Side-chain swaps in a minibinder against an Entamoeba AIG1-type G domain

The target was the AIG1-type G domain-containing protein from Entamoeba.

Target sequence: MSIKQTKLLILGSTGDGKSTLGNFILKKNVFKESNDPKSETKQTLGSYGEGDRRDVFVIDTPGLQDSEGMERKYMNQMVDYIKEQKGLQAIVIVLNFNQDRFAQNIKTMIKIIWNVFRIPDFWKHVCIVWTKCYCYTPKEVFEEMKKPKVEKYQQELLKLVMEITGKTENIIFPMHFVDSKGTSGFDNTNSENEIVGMLTWIRLLTPIDVEEVQKSDPVYQSISEEKEVQEKIIKQEKNIQTVEIRYLKRNKRVTYTGEVSYTNWVVEKTENKQVVLPKKTNRNKKGNKERSGRNR

Starting minibinder, 81 residues: SLLKELFRLLSDPNASLEEILALLFKILEKEKYQPIRQALIQQIQYYRKKVSAKKFAKILKDAKLSKETYDKVEKAVKKKQ

Backbone model:
């Protein structure tokens, strides 16, 4: 019970080997691996590893499609689960080495996780793991294959930081390259060493938590305009009311975690209108004039 | 290695905060890989909050760090924004 916990969250698109990587990190088969939409992970859950990974807690998330995002119920469950952990050391972005694309659905997931924590040091807790690497070539050859990925995705992450926070950061993101299933006939020591290196970095991180006192502003998924009309009787003479009509507007802002906030109402325009009321002395004759029937 | 010793201390409920901080400074002085340097700085900031300013200053002075490392630690613990 006194063992320091090493908690990490893995994010990735369906088919990029996210759950297989989780199992490789933990040295046990606890996460379901599937490219079949019917069998895909539908729930965010964590598990502890074994052996030299007994301190490690990996939180697996639903696989991401190229759709606009995760269903609301799965997103809500993920957010609640992450909050319940009371601290998280790292966010691991899983990318397929054989695809050259930083998918929008992954960026959206990062925005959701950002909105959970929203602290200045958040980005110092982010790394990339490339999966499905053929890492059995000579070292010099593989280093040349890695260079373009490292350079490109270092810039892509810094661009995302600017997009979300409006700030330029000087952060070097760790990047690791693994074959998490292994390849028959090959010694997979290189992949194990990559995970050991990743965990060395993660084990040094202090946990981030939702209870931080000073939070950065959220990133909004949508901003829309709302309008309202207010009416106030400002004058009445006989059966004629003068009504002041104020047309108000505000912005409704929705975060990537579904939180709603509003800007203040502001008056767009004001008009006056006159409303003619039924005369009270005409109660006996209002049916005569208006419907040919009396009193309505 | 020094990192293995650090992890042992971080897992030991009897390890002193002074011992942990001293080791963090020693590792930071020698570490050249920027992500690990970032993580070590973050750990130093965390443990700074766990000890008095007087005790922290003494441990930092006793570490006899290079000027570069000393200045980096001082900047980091004065406050991030």
């Amino acid at each position: 019970m006194s063992i320091k916990q090493t908690k990490l969250l893995i994010l990735g698109s369906t088919g990029d080997g996210k759950s297989t990587l989780g199992n490789f990190i933990l040295k046990k088969n606890v996460f379901k691996e599937s490219n079949d939409p019917k069998s895909e992970t539908k729930q965010t859950l964590g598990s502890y590893g074994e052996g030299d990974r007994r301190d490690v807690f990996v939180i697996d998330t639903p696989g991401l499609q190229d759709s606009e995002g995760m269903e609301r119920k799965y997103m809500n469950q993920m957010v609640d689960y992450i909050k319940e952990q009371k601290g998280l050391q790292a966010i691991v972005i899983v990318l397929n080495f054989n695809q050259d694309r930083f998918a929008q659905n992954i960026k959206t997931m990062i925005k959701i996780i950002w909105n959970v924590f929203r602290i200045p040091d958040f980005w110092k807790h982010v790394c990339i793991v490339w999966t499905k690497c053929y890492c059995y070539t000579p070292k010099e050859v593989f280093e040349e294959m890695k260079k373009p990925k490292v350079e490109k995705y270092q810039q892509e992450l810094l661009k995302l930081v600017m997009e979300i926070t409006g700030k330029t950061e000087n952060i070097i993101f760790p990047m690791h390259f693994v074959d998490s299933k292994g390849t028959s006939g090959f010694d997979n020591t290189n992949s194990e060493n990559e995970i050991v290196g990743m965990l060395t970095w993660i084990r040094l991180l202090t946990p981030i938590d939702v209870e931080e006192v000073q939070k950065s502003d959220p990133v909004y998924q949508s901003i829309s305009e709302e309008k309202e009309v207010q009416e106030k009787i400002i004058k009445q003479e006989k059966n004629i009311q003068t009504v002041e009509i104020r047309y108000l507007k505000r912005n409704k802002r929705v975060t990537y975690t579904g939180e709603v906030s509003y800007t203040n109402w502001v008056v767009e325009k004001t008009e006056n209108k006159q409303v003619v009321l039924p005369k009270k002395t005409n109660r006996n004759k209002k049916g005569n004039k208006e419907r040919s029937g009396r009193n309505r | 290695s020094l990192l293995k010793e650090l992890f042992r201390l971080l897992s030991d409920p009897n390890a002193s905060l002074e011992e942990i901080l001293a080791l963090l400074f020693k590792i930071l002085e020698k570490e050249k890989y920027q992500p690990i340097r970032q993580a070590l700085i973050q750990q130093i900031q965390y443990y700074r909050k766990k000890v008095s300013a007087k005790k922290f200053a003494k441990i930092l002075k006793d570490a006899k760090l290079s000027k570069e490392t000393y200045d980096k630690v001082e900047k980091a613990v004065k406050k991030k924004q």

Binding was never measured, and every structure and outcome described here is a computed prediction.

1. The first trial made the swap L3Y in binder helix 1, where the leucine had rested against target L204. Put simply, L3Y was predicted to make the binder stick more tightly, and the variant became the baseline. The tyrosine lay against target T200 instead. Binder I36 lost target L204, while binder Y33 gained contact with target H176 and a hydrogen bond to the backbone of target M175. The benefit may have come partly from this new anchorage.

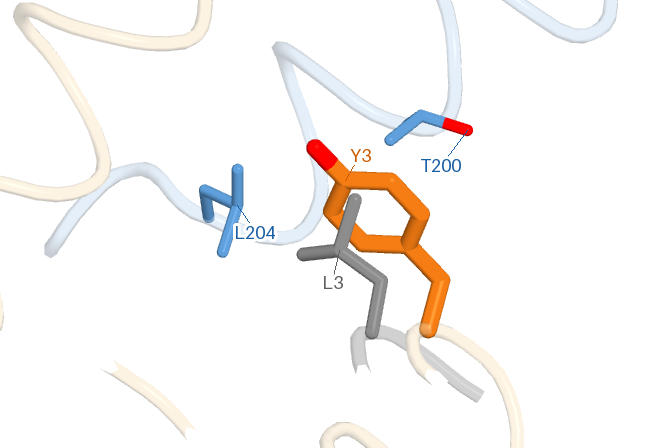
L3Y beside target T200 and L204, with the old side chain in gray, the new one in orange and target residues in blue. Only one of the repeated predictions is pictured each time, with dashes for its possible hydrogen bonds; the text counts only contacts that most of the models share.

2. Q34I/Y46E changed two residues of binder helix 3: Q34 had touched target I172, and Y46 had no lasting target contact. The predicted verdict was an improved binder, and both swaps were carried forward. I34 still met target I172, and E46 made no stable contact. Isoleucine plausibly suited a hydrophobic neighbor better than glutamine had, but neither swap was tested alone, so the credit could not be divided.

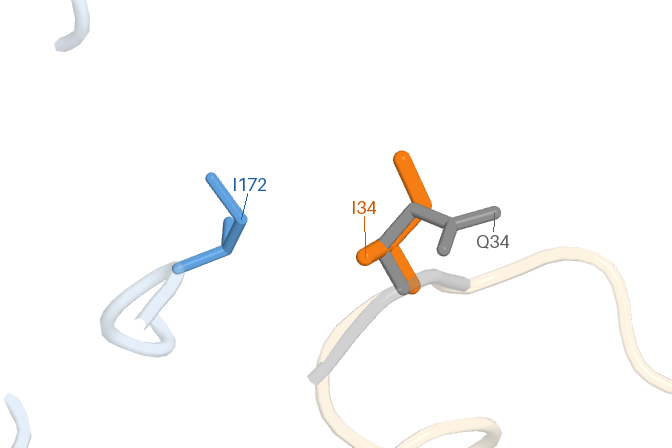
Q34I next to target I172.

3. I36D put an aspartate into binder helix 3, where the isoleucine had lain against target T200 and W201. Bearing this swap, the binder was predicted to bind far less strongly, and the baseline stood. The binder adopted a different pose, with D36 touching target P174 and hydrogen bonding to the backbone of target M175. A carboxylate is costly to remove from water, which probably made the original seat beside the tryptophan unfavorable.

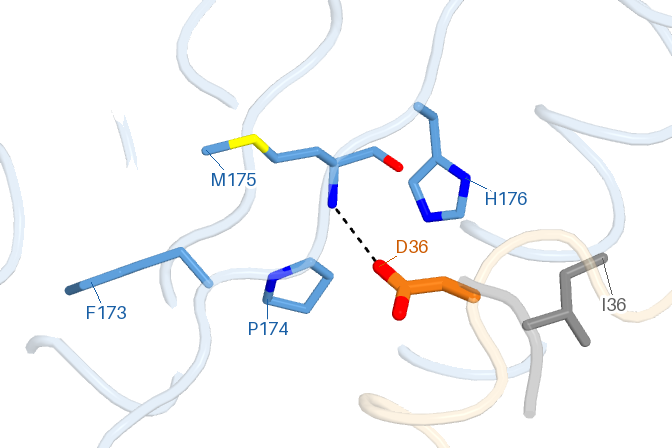
I36D with target F173, P174, M175 and H176, the old binder laid onto the new pose.

4. Y3S/I36W shrank one binder side chain and enlarged another. Y3 had touched target T200, and I36 had touched target T200 and W201. The predictions suggested that the pair rendered the binder far less potent at binding, so neither swap was kept. S3 had no lasting contact, W36 met target G197, T200 and W201, and the pose shifted, with binder Y33 losing its hold on target M175 and H176. The missing tyrosine, crowding by the tryptophan, or both could have been responsible.

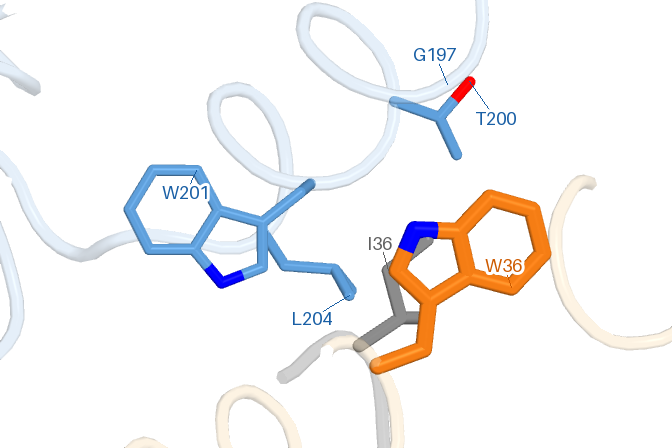
I36W among target G197, T200, W201 and L204.

5. Next came F7R/A39I. In binder helix 1, F7 had spanned target T200, R203 and L204, while A39 in helix 3 had sat against target L204. The result was a far looser binder than the baseline in the prediction, and it was set aside. R7 formed a salt bridge with target D55 but kept only R203 of its former partners, bringing two positive charges together. I39 reached target W201, L204 and L205. Binder Y3 gained target L204, but binder L40 lost it, and the Y33 hydrogen bond disappeared. Charge repulsion or added bulk may have outweighed the salt bridge.

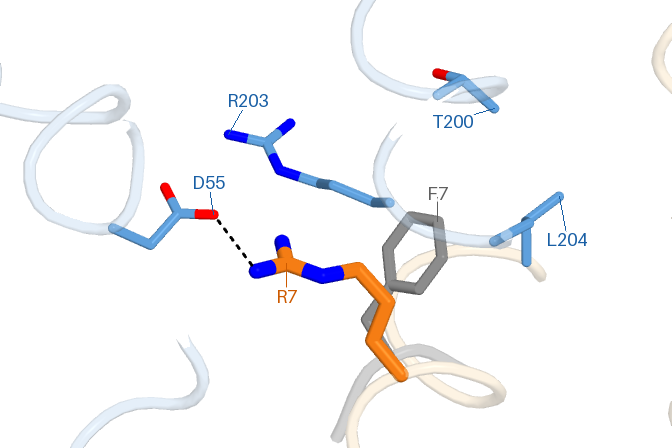
F7R with target D55, T200, R203 and L204.

6. I36R gave the binder a long, positive side chain in place of the isoleucine that faced target T200 and W201. In short, the binder was expected to stick far less tightly, and the baseline was retained. R36 formed a salt bridge with target E194 and hydrogen bonds to target H176 and the M175 backbone. The binder shifted and made fresh contacts through Y3 and L6, yet its Y33 lost target M175 and H176, and its F7 lost target L204. Arginine apparently took over the partners of Y33, so its new polar bonds came at the expense of the existing fit.

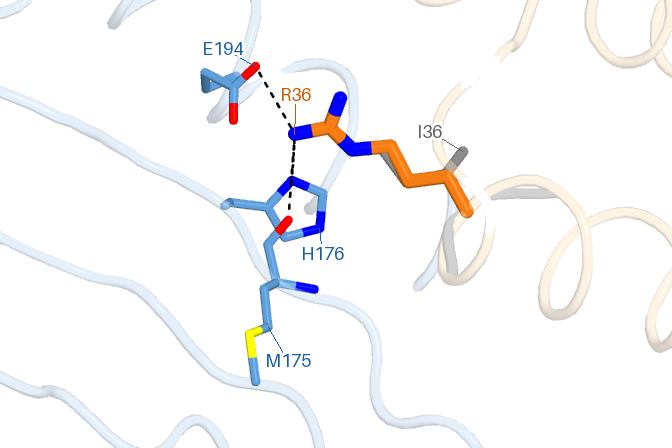
I36R with target M175, H176 and E194, the old binder superimposed on the new pose.

7. Q42N shortened a side chain in binder helix 3 that had only grazed target D121 and K124. The computed verdict was an equivalent binder, and the baseline kept its glutamine. N42 had no persistent contact with the target, which suggested that those glancing encounters had contributed little.

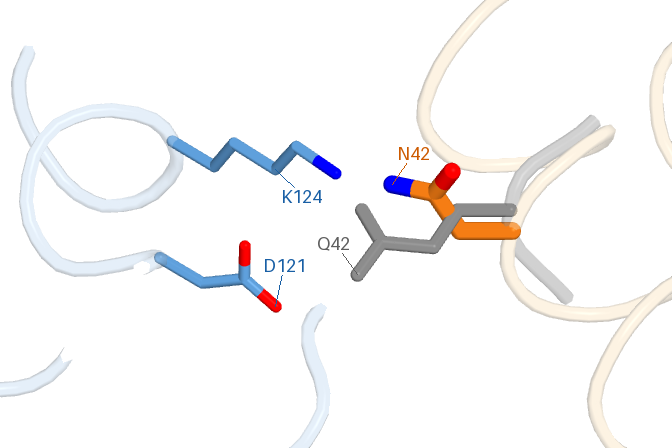
Q42N near target D121 and K124.

8. I36T replaced the binder isoleucine lying against target T200 and W201 with threonine. With this swap, the binder was predicted to bind more strongly, and it became the baseline. T36 only brushed target T200, W201 and L204, so closer packing did not explain the gain. Threonine is uncharged and branched at the beta carbon like isoleucine, but smaller. It may have let the surrounding residues settle without the charge or bulk of aspartate, arginine and tryptophan.

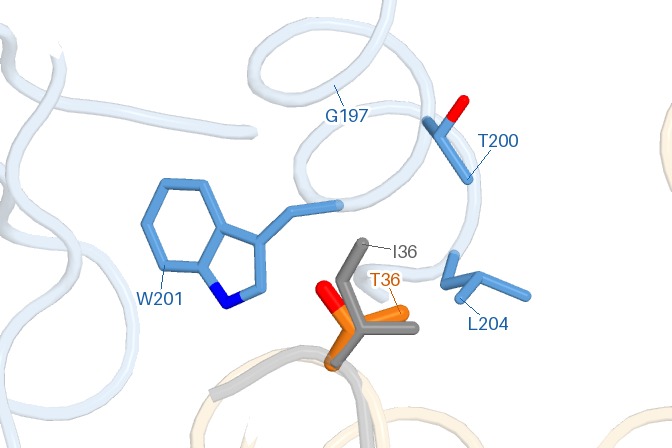
I36T among target G197, T200, W201 and L204.

9. F7L/Y33F altered two aromatic residues of the binder. F7 had covered target T200, R203 and L204, and the loop residue Y33 had touched target P174 and H176 while hydrogen bonding to the M175 backbone. As modelled, the pair appeared to leave the binder far less potent than the baseline, and it was dropped. L7 retained only target R203. F33 kept the ring contacts but, lacking a hydroxyl, lost the hydrogen bond. Either loss could have accounted for the decline.

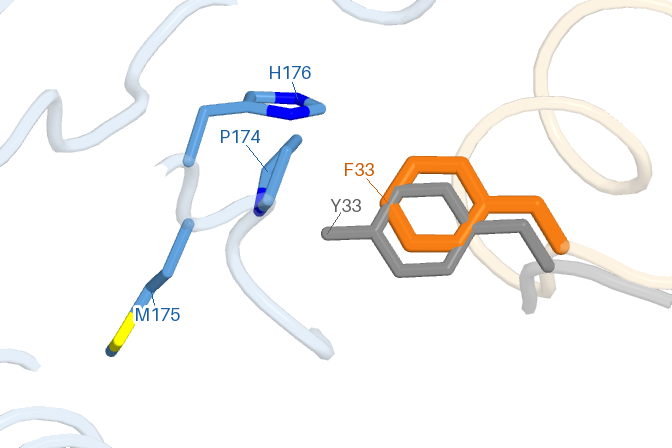
Y33F beside target P174, M175 and H176.

10. This trial evaluated D12L/P35W. D12, in a binder loop, had skimmed target M1, and P35 in helix 3 had nestled against target I172 and P174. The resulting binder was predicted to be looser than the baseline and was not adopted. L12 made no stable contact. W35 spread over target I172, F173, P174 and W201 and hydrogen bonded to the I172 backbone. However, binder I34 lost target I172, and binder Y33 gave up target P174 and M175 while gaining a hydrogen bond to target H176. The large ring may have displaced its neighbors, although D12L could also have contributed.

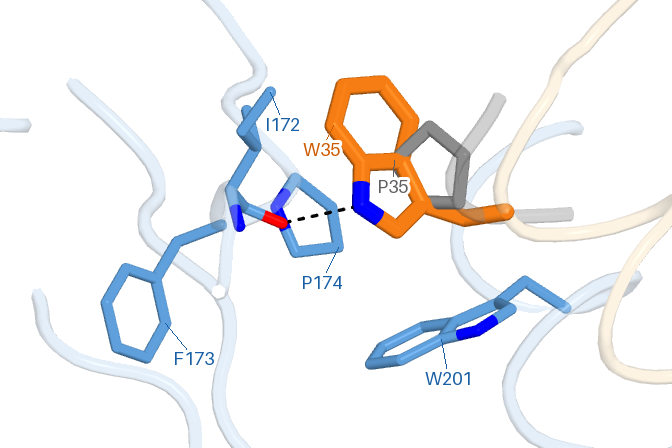
P35W with target I172, F173, P174 and W201.

11. Y3L/T36I restored two starting residues of the binder, where Y3 had leaned on target T200 and T36 had lightly touched target T200, W201 and L204. Put simply, the reversal made the modelled binder stick far less tightly, and the baseline held. L3 still met target T200, and I36 again pressed against target T200 and W201. The contacts offered no clear explanation, but the result agreed with the separate gains from L3Y and I36T.

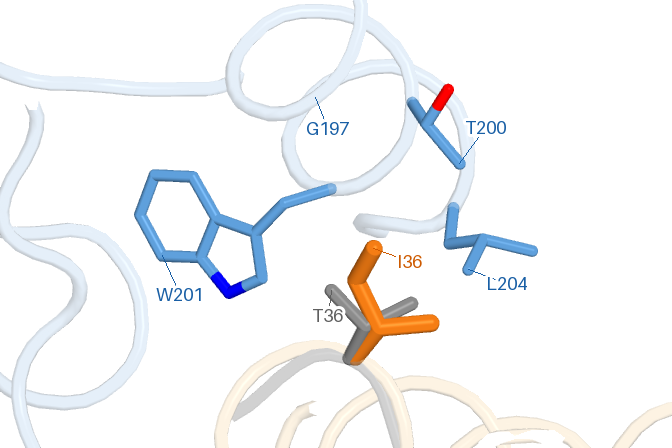
T36I among target G197, T200, W201 and L204.

12. L10V/D12L changed L10 in binder helix 1 and D12 in the following loop, which had made faint contact with target K4 and M1, respectively. The verdict on predicted binding was a roughly equivalent binder, and the baseline was unchanged. V10 settled against target M1, as did binder L6, F7 and Q43, while L12 found no regular partner and F7 lost target T200. Chain ends are often mobile, so contacts with M1 may have been worth little, or gains and losses may have cancelled.

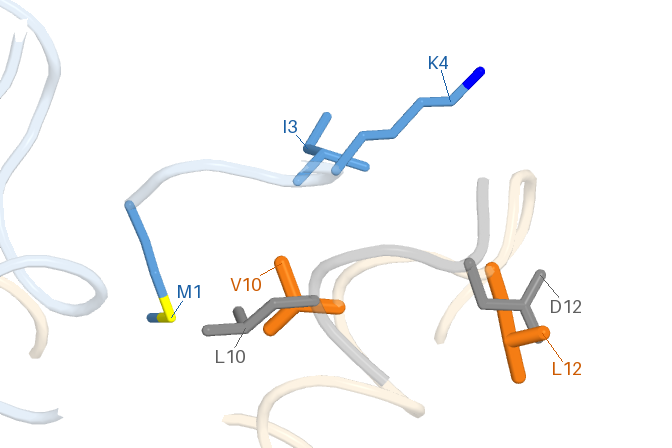
L10V/D12L near target M1, I3 and K4.

13. T69V exchanged a hydroxyl for a methyl group in binder helix 5, at a position without sustained target contact. Bearing T69V, the binder was expected to bind with about the same strength, and the swap was not retained. V69 also stayed clear of the target, which probably explained why the change mattered so little.

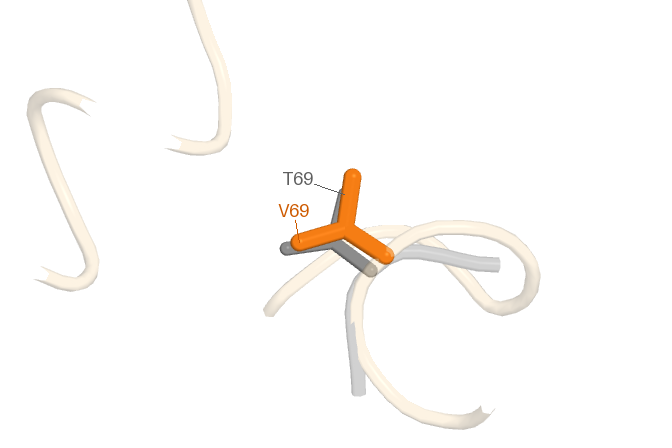
T69V, with no target residue near enough to be drawn.

14. S11E/A39M lengthened two binder side chains. S11 in helix 1 had grazed target M1 and K4, and A39 in helix 3 had rested on target L204. By prediction, the pair rendered the binder far less potent at binding, and it was discarded. E11 lay against target K4, and M39 touched target L204 and L205. Both trials that enlarged A39 fared much worse, hinting at limited room there, though each included a second swap.

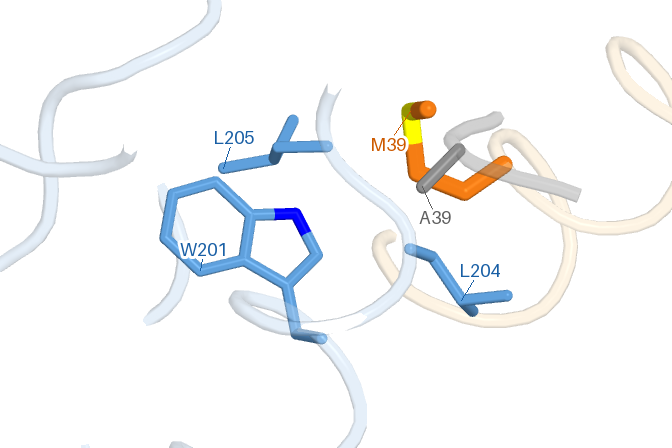
A39M beside target W201, L204 and L205.

15. D12V was evaluated alone, replacing the binder loop aspartate that had just reached target M1. The computed result was a looser binder than the baseline, so the aspartate stayed. V12 had no lasting target contact, and so small a change at the interface hardly explained the decline. Aspartate may have supported the shape of the loop better than a beta-branched valine could. Leucine at this position had been tolerated in one pairing and had accompanied a decline in another.

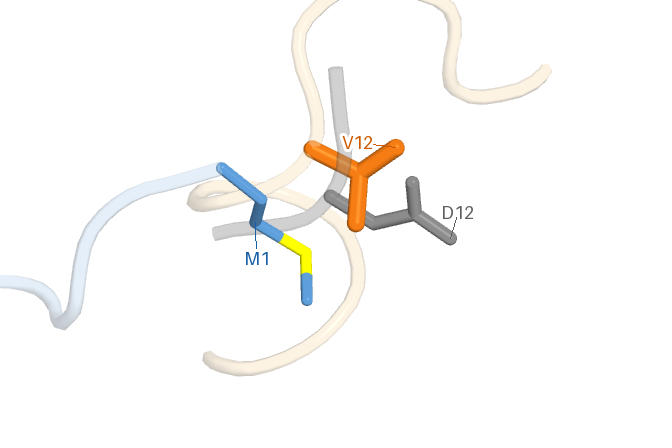
D12V near target M1.

16. L6G/L40S removed two binder leucines. L6 in helix 1 had brushed target L204, and L40 in helix 3 had sat firmly against it. In plain terms, the binder was predicted to stick far less tightly, and the baseline remained. G6 made no regular contact, and S40 scarcely reached target L204. The pose shifted, with binder F7 leaving target T200 and L204 for target D52, R53 and L199. Lost hydrophobic packing, a helix loosened by glycine, or both may have unseated the binder.

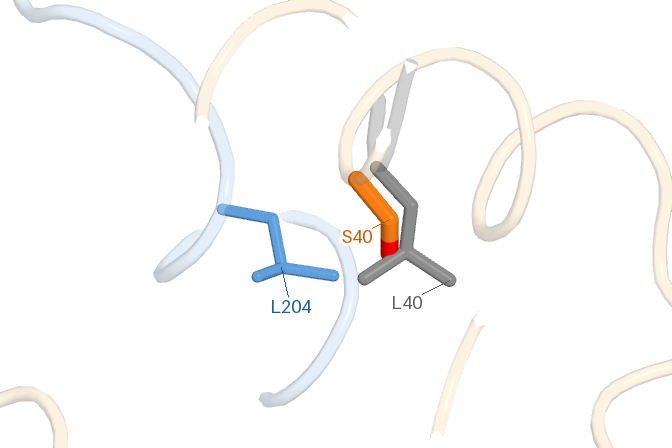
L40S next to target L204.

The best design was the baseline established in trial 8. It carried L3Y/Q34I/I36T/Y46E, had a confidently modelled interface, and was predicted to bind far better than the starting design.

Final sequence: SLYKELFRLLSDPNASLEEILALLFKILEKEKYIPTRQALIQQIQEYRKKVSAKKFAKILKDAKLSKETYDKVEKAVKKKQ

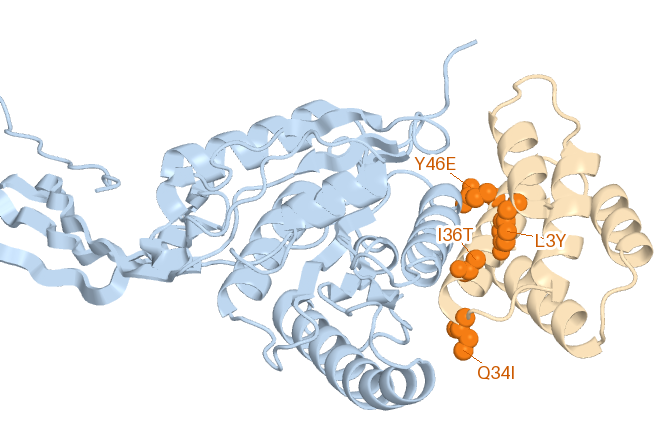
The whole final complex, with the target in pale blue, the binder in pale orange and the side chains that differ from the start as orange spheres.

The predictions favored a binder that covered two target patches with uncharged side chains. On the helical patch of target T200, R203 and L204, they favored aromatic rings at binder positions 3 and 7. Target L204 was also met by a small A39, a hydrophobic L40 and a hydrogen bond from Q43 to its backbone. Along target I172 to H176, the favored binder offered nonpolar I34 and compact P35, together with Y33, which supplied both ring packing and a hydrogen bond to the target M175 backbone. The preferences at positions 7, 33, 34, 35, 39 and 40 rested on paired swaps, and Q43 was never varied.

The clearest preference was at binder position 36, where a small, neutral threonine did best and either charge did far worse. The predictions also argued against bulk at binder positions 35, 36 and 39, trimming the side chains around target L204, and valine at binder position 12. New salt bridges and extra contacts brought no predicted gain when they came with a disturbed F7 or Y33.